Engineer: The target is a predicted DNA-binding protein from Deinococcus, possibly just one domain of it.

Target sequence: MMTELPKLGTPARHALSELGITCLEDLTRFSRAQIGNLHGVGPRTMSLLQAALSARGLSFQTAEAQVNAAKAKKAERNKP

Starting minibinder: SEEIELLRREIRELMREARIVRRMYERDQRNGGGDEDERLSREDFMDLMRANYTFIANLRRRLAAAEAAAAQ

Predicted complex (target, then binder):
Amino acid sequence: MMTELPKLGTPARHALSELGITCLEDLTRFSRAQIGNLHGVGPRTMSLLQAALSARGLSFQTAEAQVNAAKAKKAERNKP
Amino acid sequence: SEEIELLRREIRELMREARIVRRMYERDQRNGGGDEDERLSREDFMDLMRANYTFIANLRRRLAAAEAAAAQ
């Protein structure tokens, strides 16, 4: 089941939509840095997103997950 | 202020994330075992660190501006 995003200002909503983020669960594929660097996403938006994620037991992509994803990409590049 | 505290918290979290990535990379380099495909490449490591530190730099600029405004 997909969880709706919290109410956001128009710039933030647009920025997330450009990345294909339409629900709270979609955010788990992105790091804090990736979302926080988006135009229109400021500290209050990040706080709202973090609070919503935490309420559902979710999080932005963790450091460990970021490293593991990069390793998986490397493995795909090196396939015979 | 509320904004200053939010910015400080975000910076702390990103620094912690950067430290974890670095520790994982350094461990891979020390353990240099037989399966090279299971190690994080230097290029991928640098890309992860760059994304993190770009955001940290942006937050530090915003924090400095917020602190200056609060001092007036």

Analyst: All structures and outcomes here come from computational predictions of the binding interface, not from measurements.

Engineer: What does Ser41→Trp do in the binder's loop?

Analyst: Predicted affinity falls sharply. Serine only grazes the target's Lys74 and Arg77. Tryptophan rests against Lys74, but binder Val21 and Leu40 lose target Val67, and binder Glu13 loses its packing against target Arg32. The bulky ring may unseat the surrounding interface.

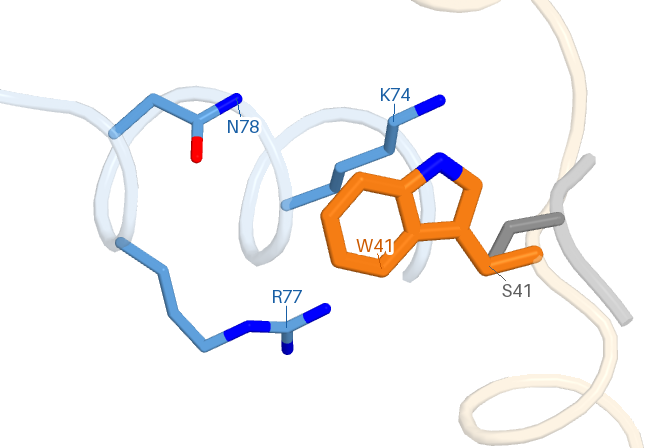
Ser41→Trp near target Lys74, Arg77 and Asn78, with the old side chain gray, the new one orange and target residues blue. Dashes in these pictures mark polar contacts in a single prediction; the discussion ignores those that don't recur across predictions.

Engineer: And Leu14→Val, in the first helix?

Analyst: The predicted effect is positive, so this becomes the template for further mutations. Leucine lies against target Arg32 and Ala33, whereas valine just brushes Arg32. Packing on target Asn37 passes from binder Phe55 to Thr54. A smaller side chain may let the helices settle better, though the contacts alone don't explain the gain.

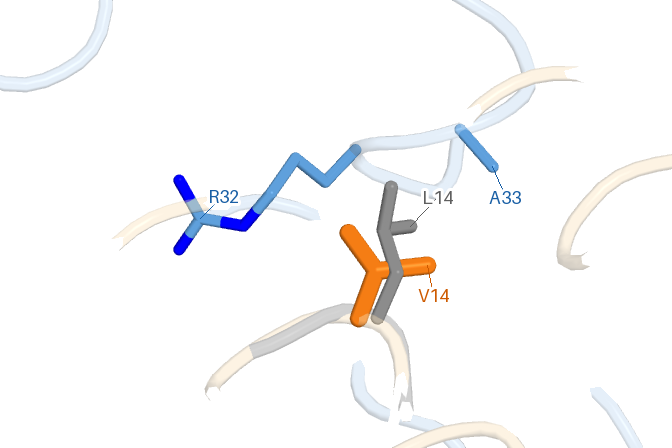
Leu14→Val beside target Arg32 and Ala33.

Engineer: How does Asp44→Ser fare in the second helix?

Analyst: It underperforms in silico. Aspartate's salt bridge to target Arg77 gives way to a faint contact with Ala70, and the binder's loop loses a salt bridge to target Lys74 and a hydrogen bond to Asn78. Negative charge probably suits this basic stretch.

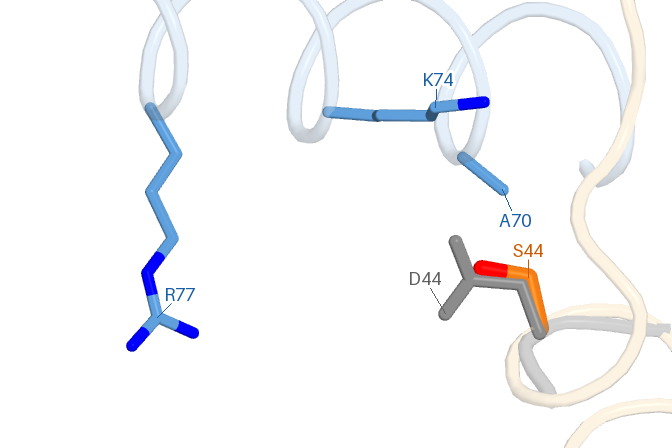
Asp44→Ser with target Ala70, Lys74 and Arg77.

Engineer: What about Leu48→Arg, a turn further along?

Analyst: It is expected to be a much weaker binder. Leucine sits against target Gln66 and Val67. Arginine hydrogen-bonds to target Gln61 and Gln66 but leaves Val67, the binder shifts, and its Glu36 lets go of target Lys74. The long, charged side chain seems to find polar partners at the expense of the overall fit.

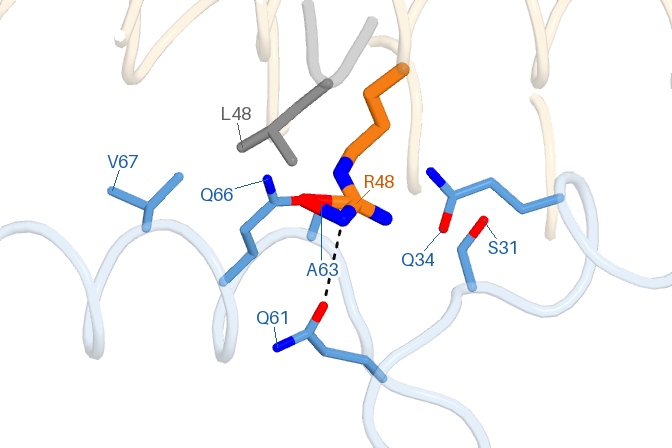
Leu48→Arg among target residues including Gln61, Gln66 and Val67.

Engineer: Back in the loop, what happens with Asp37→Glu?

Analyst: Predicted affinity holds about steady, and the template stays. Aspartate's hydrogen bond to target Asn78 disappears, and glutamate only skims Lys74, suggesting that bond is dispensable.

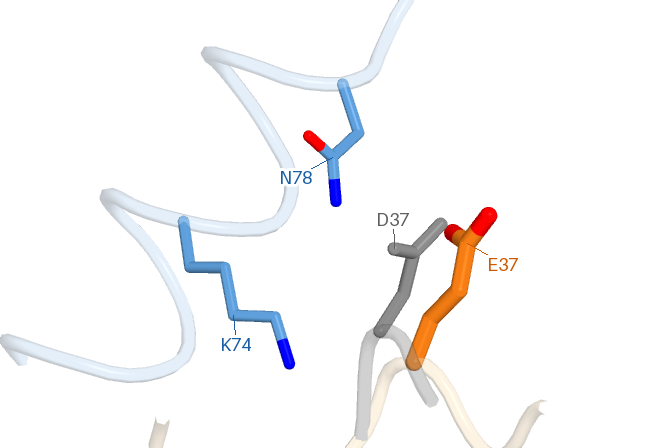
Asp37→Glu near target Lys74 and Asn78.

Engineer: And Leu40→Lys, also in the loop?

Analyst: The predicted effect is strongly negative. Leucine nestles against target Val67 and Lys71, while the lysine variant cannot be placed reliably, leaving its contacts uncertain. Plausibly, it removes a hydrophobic anchor and brings like charges together.

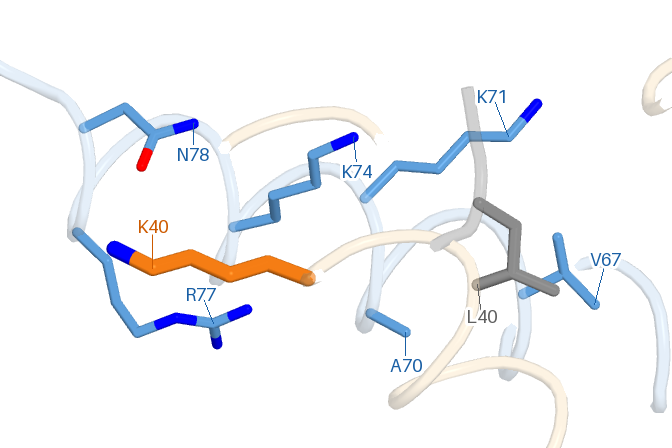
Leu40→Lys laid onto the earlier design's pose, near target Val67, Lys71 and Lys74.

Engineer: What comes of Phe55→Tyr, in the second helix?

Analyst: It is predicted to boost binding, and joins Val14 in the template. Tyrosine keeps phenylalanine's packing against target Arg32, Ala33 and Gly36 and its backbone hydrogen bond to Asn37, and adds packing against Asn37. The hydroxyl shows no hydrogen bond of its own, so broader coverage may be the benefit.

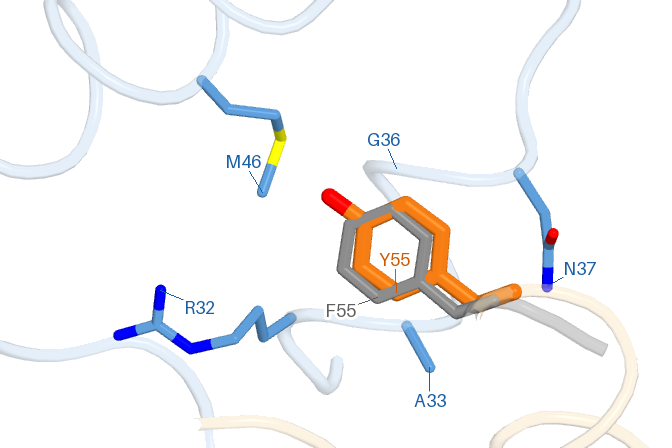
Phe55→Tyr with target Arg32, Ala33, Gly36 and Asn37.

Engineer: How about its neighbour, Thr54→Gln?

Analyst: The predicted effect is neutral, so threonine remains. Either side chain makes only glancing contact with target Asn37.

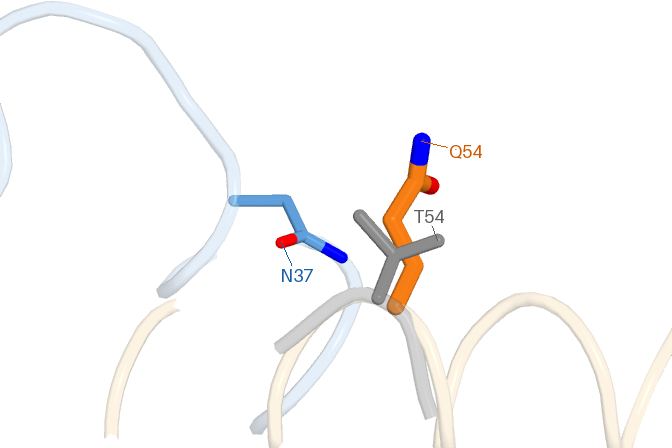
Thr54→Gln beside target Asn37.

Engineer: What does the Leu48→Gln trial show?

Analyst: It roughly matches the template in silico and is not kept. Glutamine lies against target Gln66 and Val67 as leucine does, although binder Glu10 and Tyr55 lose packing with target Arg32 and Asn37, respectively. An uncharged polar side chain appears tolerable here.

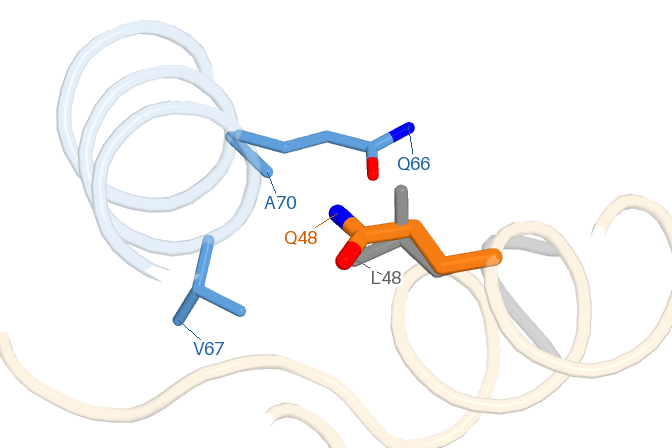
Leu48→Gln near target Gln66, Val67 and Ala70.

Engineer: And Tyr55→Lys?

Analyst: Predicted affinity falls steeply. Lysine still reaches target Gly36 and Asn37, even hydrogen-bonding to the Gly36 backbone, but leaves Arg32 and Ala33. Target Arg32 also loses its contact with binder Val14 and its salt bridge with Glu17. The aromatic ring apparently supports this whole patch.

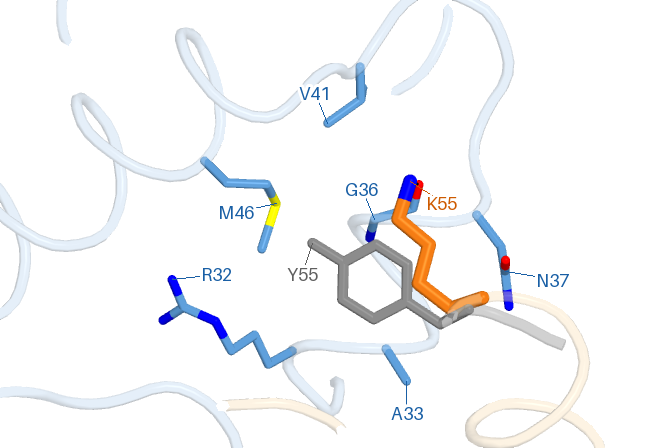
Tyr55→Lys with target Arg32, Ala33, Gly36 and Asn37.

Engineer: What follows from Leu48→Lys?

Analyst: This mutation is predicted to diminish binding. Packing against target Gln66 and Val67 is exchanged for a hydrogen bond to Gln61. The binder shifts, its Glu17 leaving target Arg32 for Thr62 and Ala63. As with arginine, a long, positive side chain seems to draw the binder out of place.

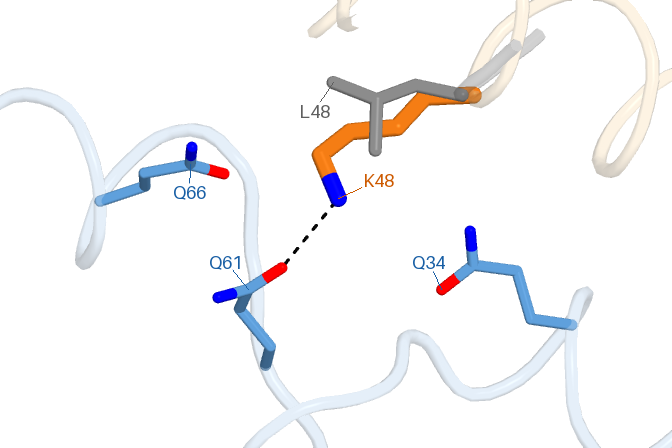
Leu48→Lys near target Gln34, Gln61 and Gln66, with the old binder laid onto the new pose.

Engineer: How does Arg62→Lys do, late in the second helix?

Analyst: Predicted affinity hardly moves, and arginine stays. Its contact with target Pro43 is replaced by a light touch on Val41, so that packing probably contributes little.

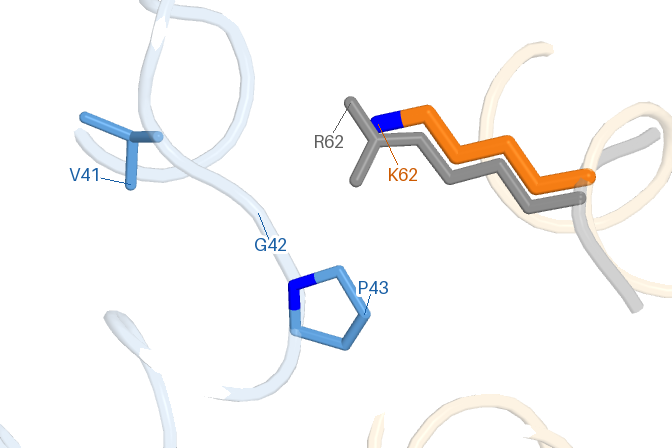
Arg62→Lys beside target Val41, Gly42 and Pro43.

Engineer: What about Leu48→Val?

Analyst: It is expected to bind about equally well, leaving the template unchanged. The shorter valine scarcely reaches target Gln66 and Ala70, and both it and binder Leu40 lose target Val67. New hydrogen bonds from binder Glu17 and Asn52 to target Gln66 may compensate.

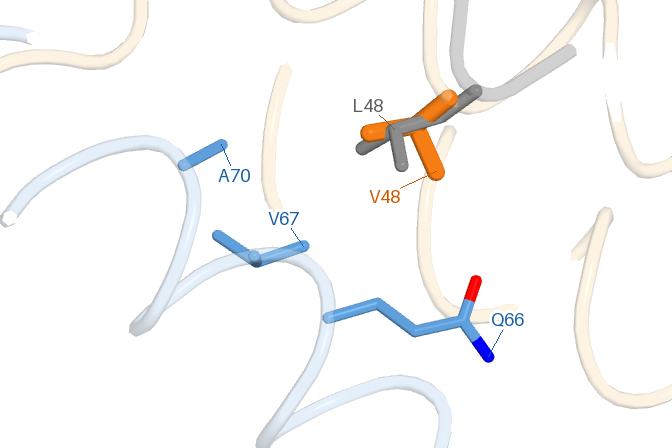
Leu48→Val with target Gln66, Val67 and Ala70.

Engineer: And Ser41→Tyr in the loop?

Analyst: The predicted effect is negative. Serine in this template contacts target Lys74, and tyrosine adds Lys71. However, binder Glu36 and Arg39 lose their backbone hydrogen bonds to target Lys74, and binder Leu48 slips off target Val67. Like tryptophan, this ring seems to disrupt more than it adds.

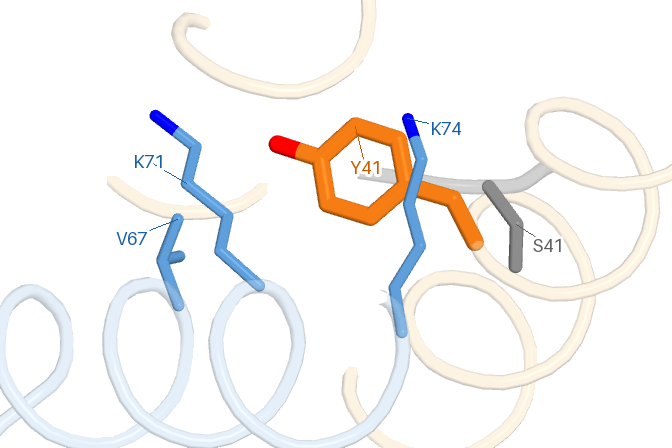
Ser41→Tyr near target Val67, Lys71 and Lys74.

Engineer: What does Asp28→Trp do, late in the first helix?

Analyst: Predicted affinity falls. Aspartate forms a salt bridge with target Lys71, while tryptophan finds no lasting partner. The bridge from binder Glu17 to target Arg32 also goes, and a new one from binder Asp44 to target Lys74 apparently cannot make up the losses.

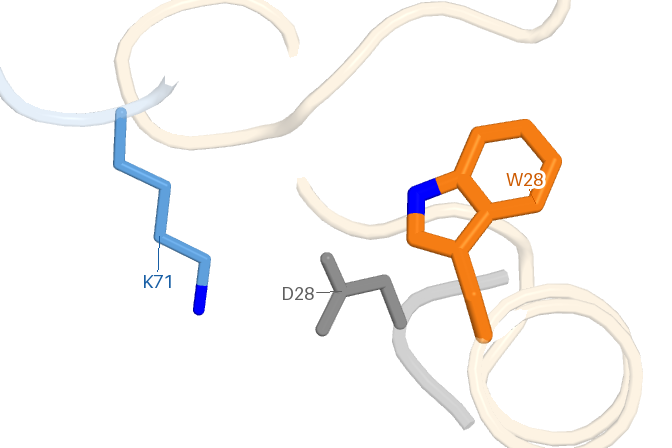
Asp28→Trp with target Lys71.

Engineer: How does Leu48→Met fare?

Analyst: It outperforms the template in silico and is carried forward. Methionine meets the same target residues as leucine, Gln66 and Val67, while binder Val21 and Tyr55 lose packing with target Ala63 and Asn37, respectively. The contacts don't explain the gain, but a flexible, uncharged side chain may fit this surface more closely.

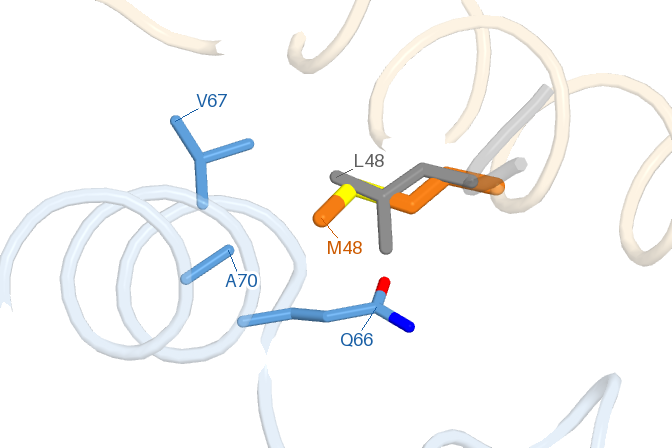
Leu48→Met beside target Gln66, Val67 and Ala70.

Engineer: And Thr54→Arg?

Analyst: Predicted binding is essentially unchanged, so threonine is retained. Both residues lean on target Asn37, and the added charge finds no partner.

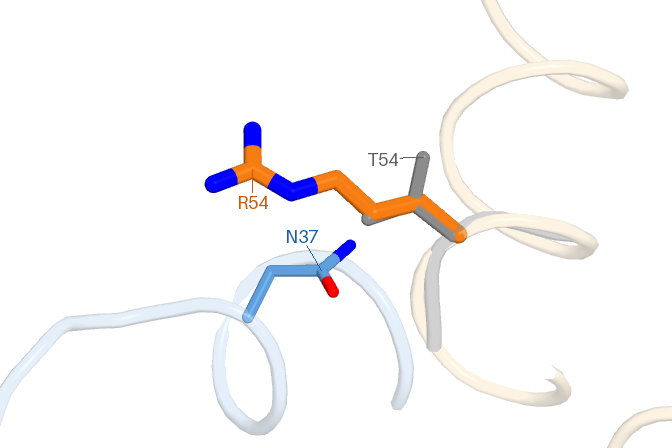
Thr54→Arg near target Asn37.

Engineer: What does Asp28→Trp do with Met48 in the template?

Analyst: It is again expected to be a weaker binder. The salt bridge to target Lys71 vanishes, with no stable tryptophan contact replacing it. As before, binder Glu17 loses its bridge to target Arg32 and binder Val21 leaves target Val67, suggesting that the aspartate helps position the whole helix.

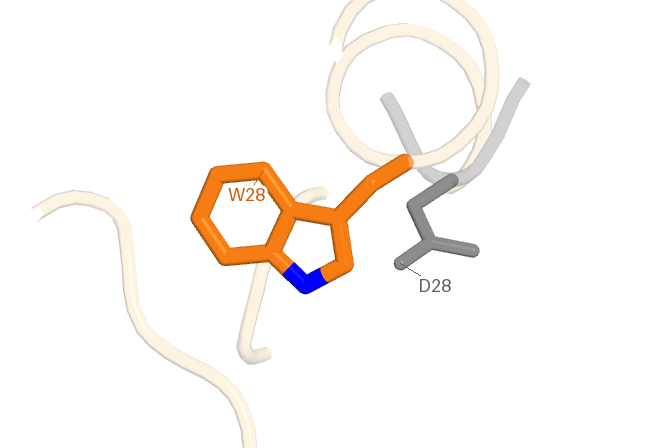
Asp28→Trp with the old binder laid onto the new pose and no target residue close enough to draw.

Engineer: Which design comes out best overall?

Analyst: The one carrying Leu14→Val/Leu48→Met/Phe55→Tyr. It is expected to be a much stronger binder than the starting design, and its interface is modelled with confidence.

Final sequence: SEEIELLRREIREVMREARIVRRMYERDQRNGGGDEDERLSREDFMDMMRANYTYIANLRRRLAAAEAAAAQ

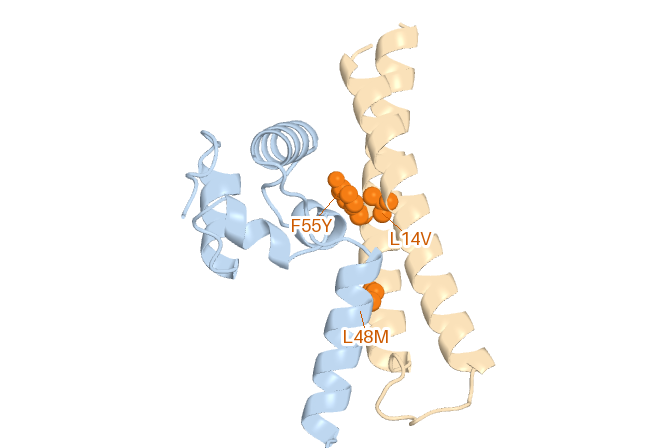
The final complex, with the target pale blue, the binder pale orange and the side chains that differ from the start as orange spheres.

Engineer: So what does this target want from a binder?

Analyst: Around target Arg32, Ala33, Gly36 and Asn37, the predictions favor an aromatic ring at binder position 55, with tyrosine the best tried, and valine over leucine at 14. Binder Glu10, Glu13 and Glu17 form salt bridges with target Arg32, though no trial tests them directly.

Around target Gln66 and Val67, they favor hydrophobic leucine at binder position 40 and an uncharged side chain at 48, preferably methionine. Toward target Lys71, Lys74 and Arg77, they favor aspartates at binder positions 28 and 44, and a small serine at 41, in a loop whose backbone hydrogen-bonds to target Lys74.

Binder positions 37, 54 and 62 tolerate the mutations tried. The predictions argue against positive charge at 40, 48 or 55, bulky aromatics at 28 or 41, and removing the acid at 44. A new hydrogen bond or a larger contact is often no predicted gain when it unsettles the rest of the interface.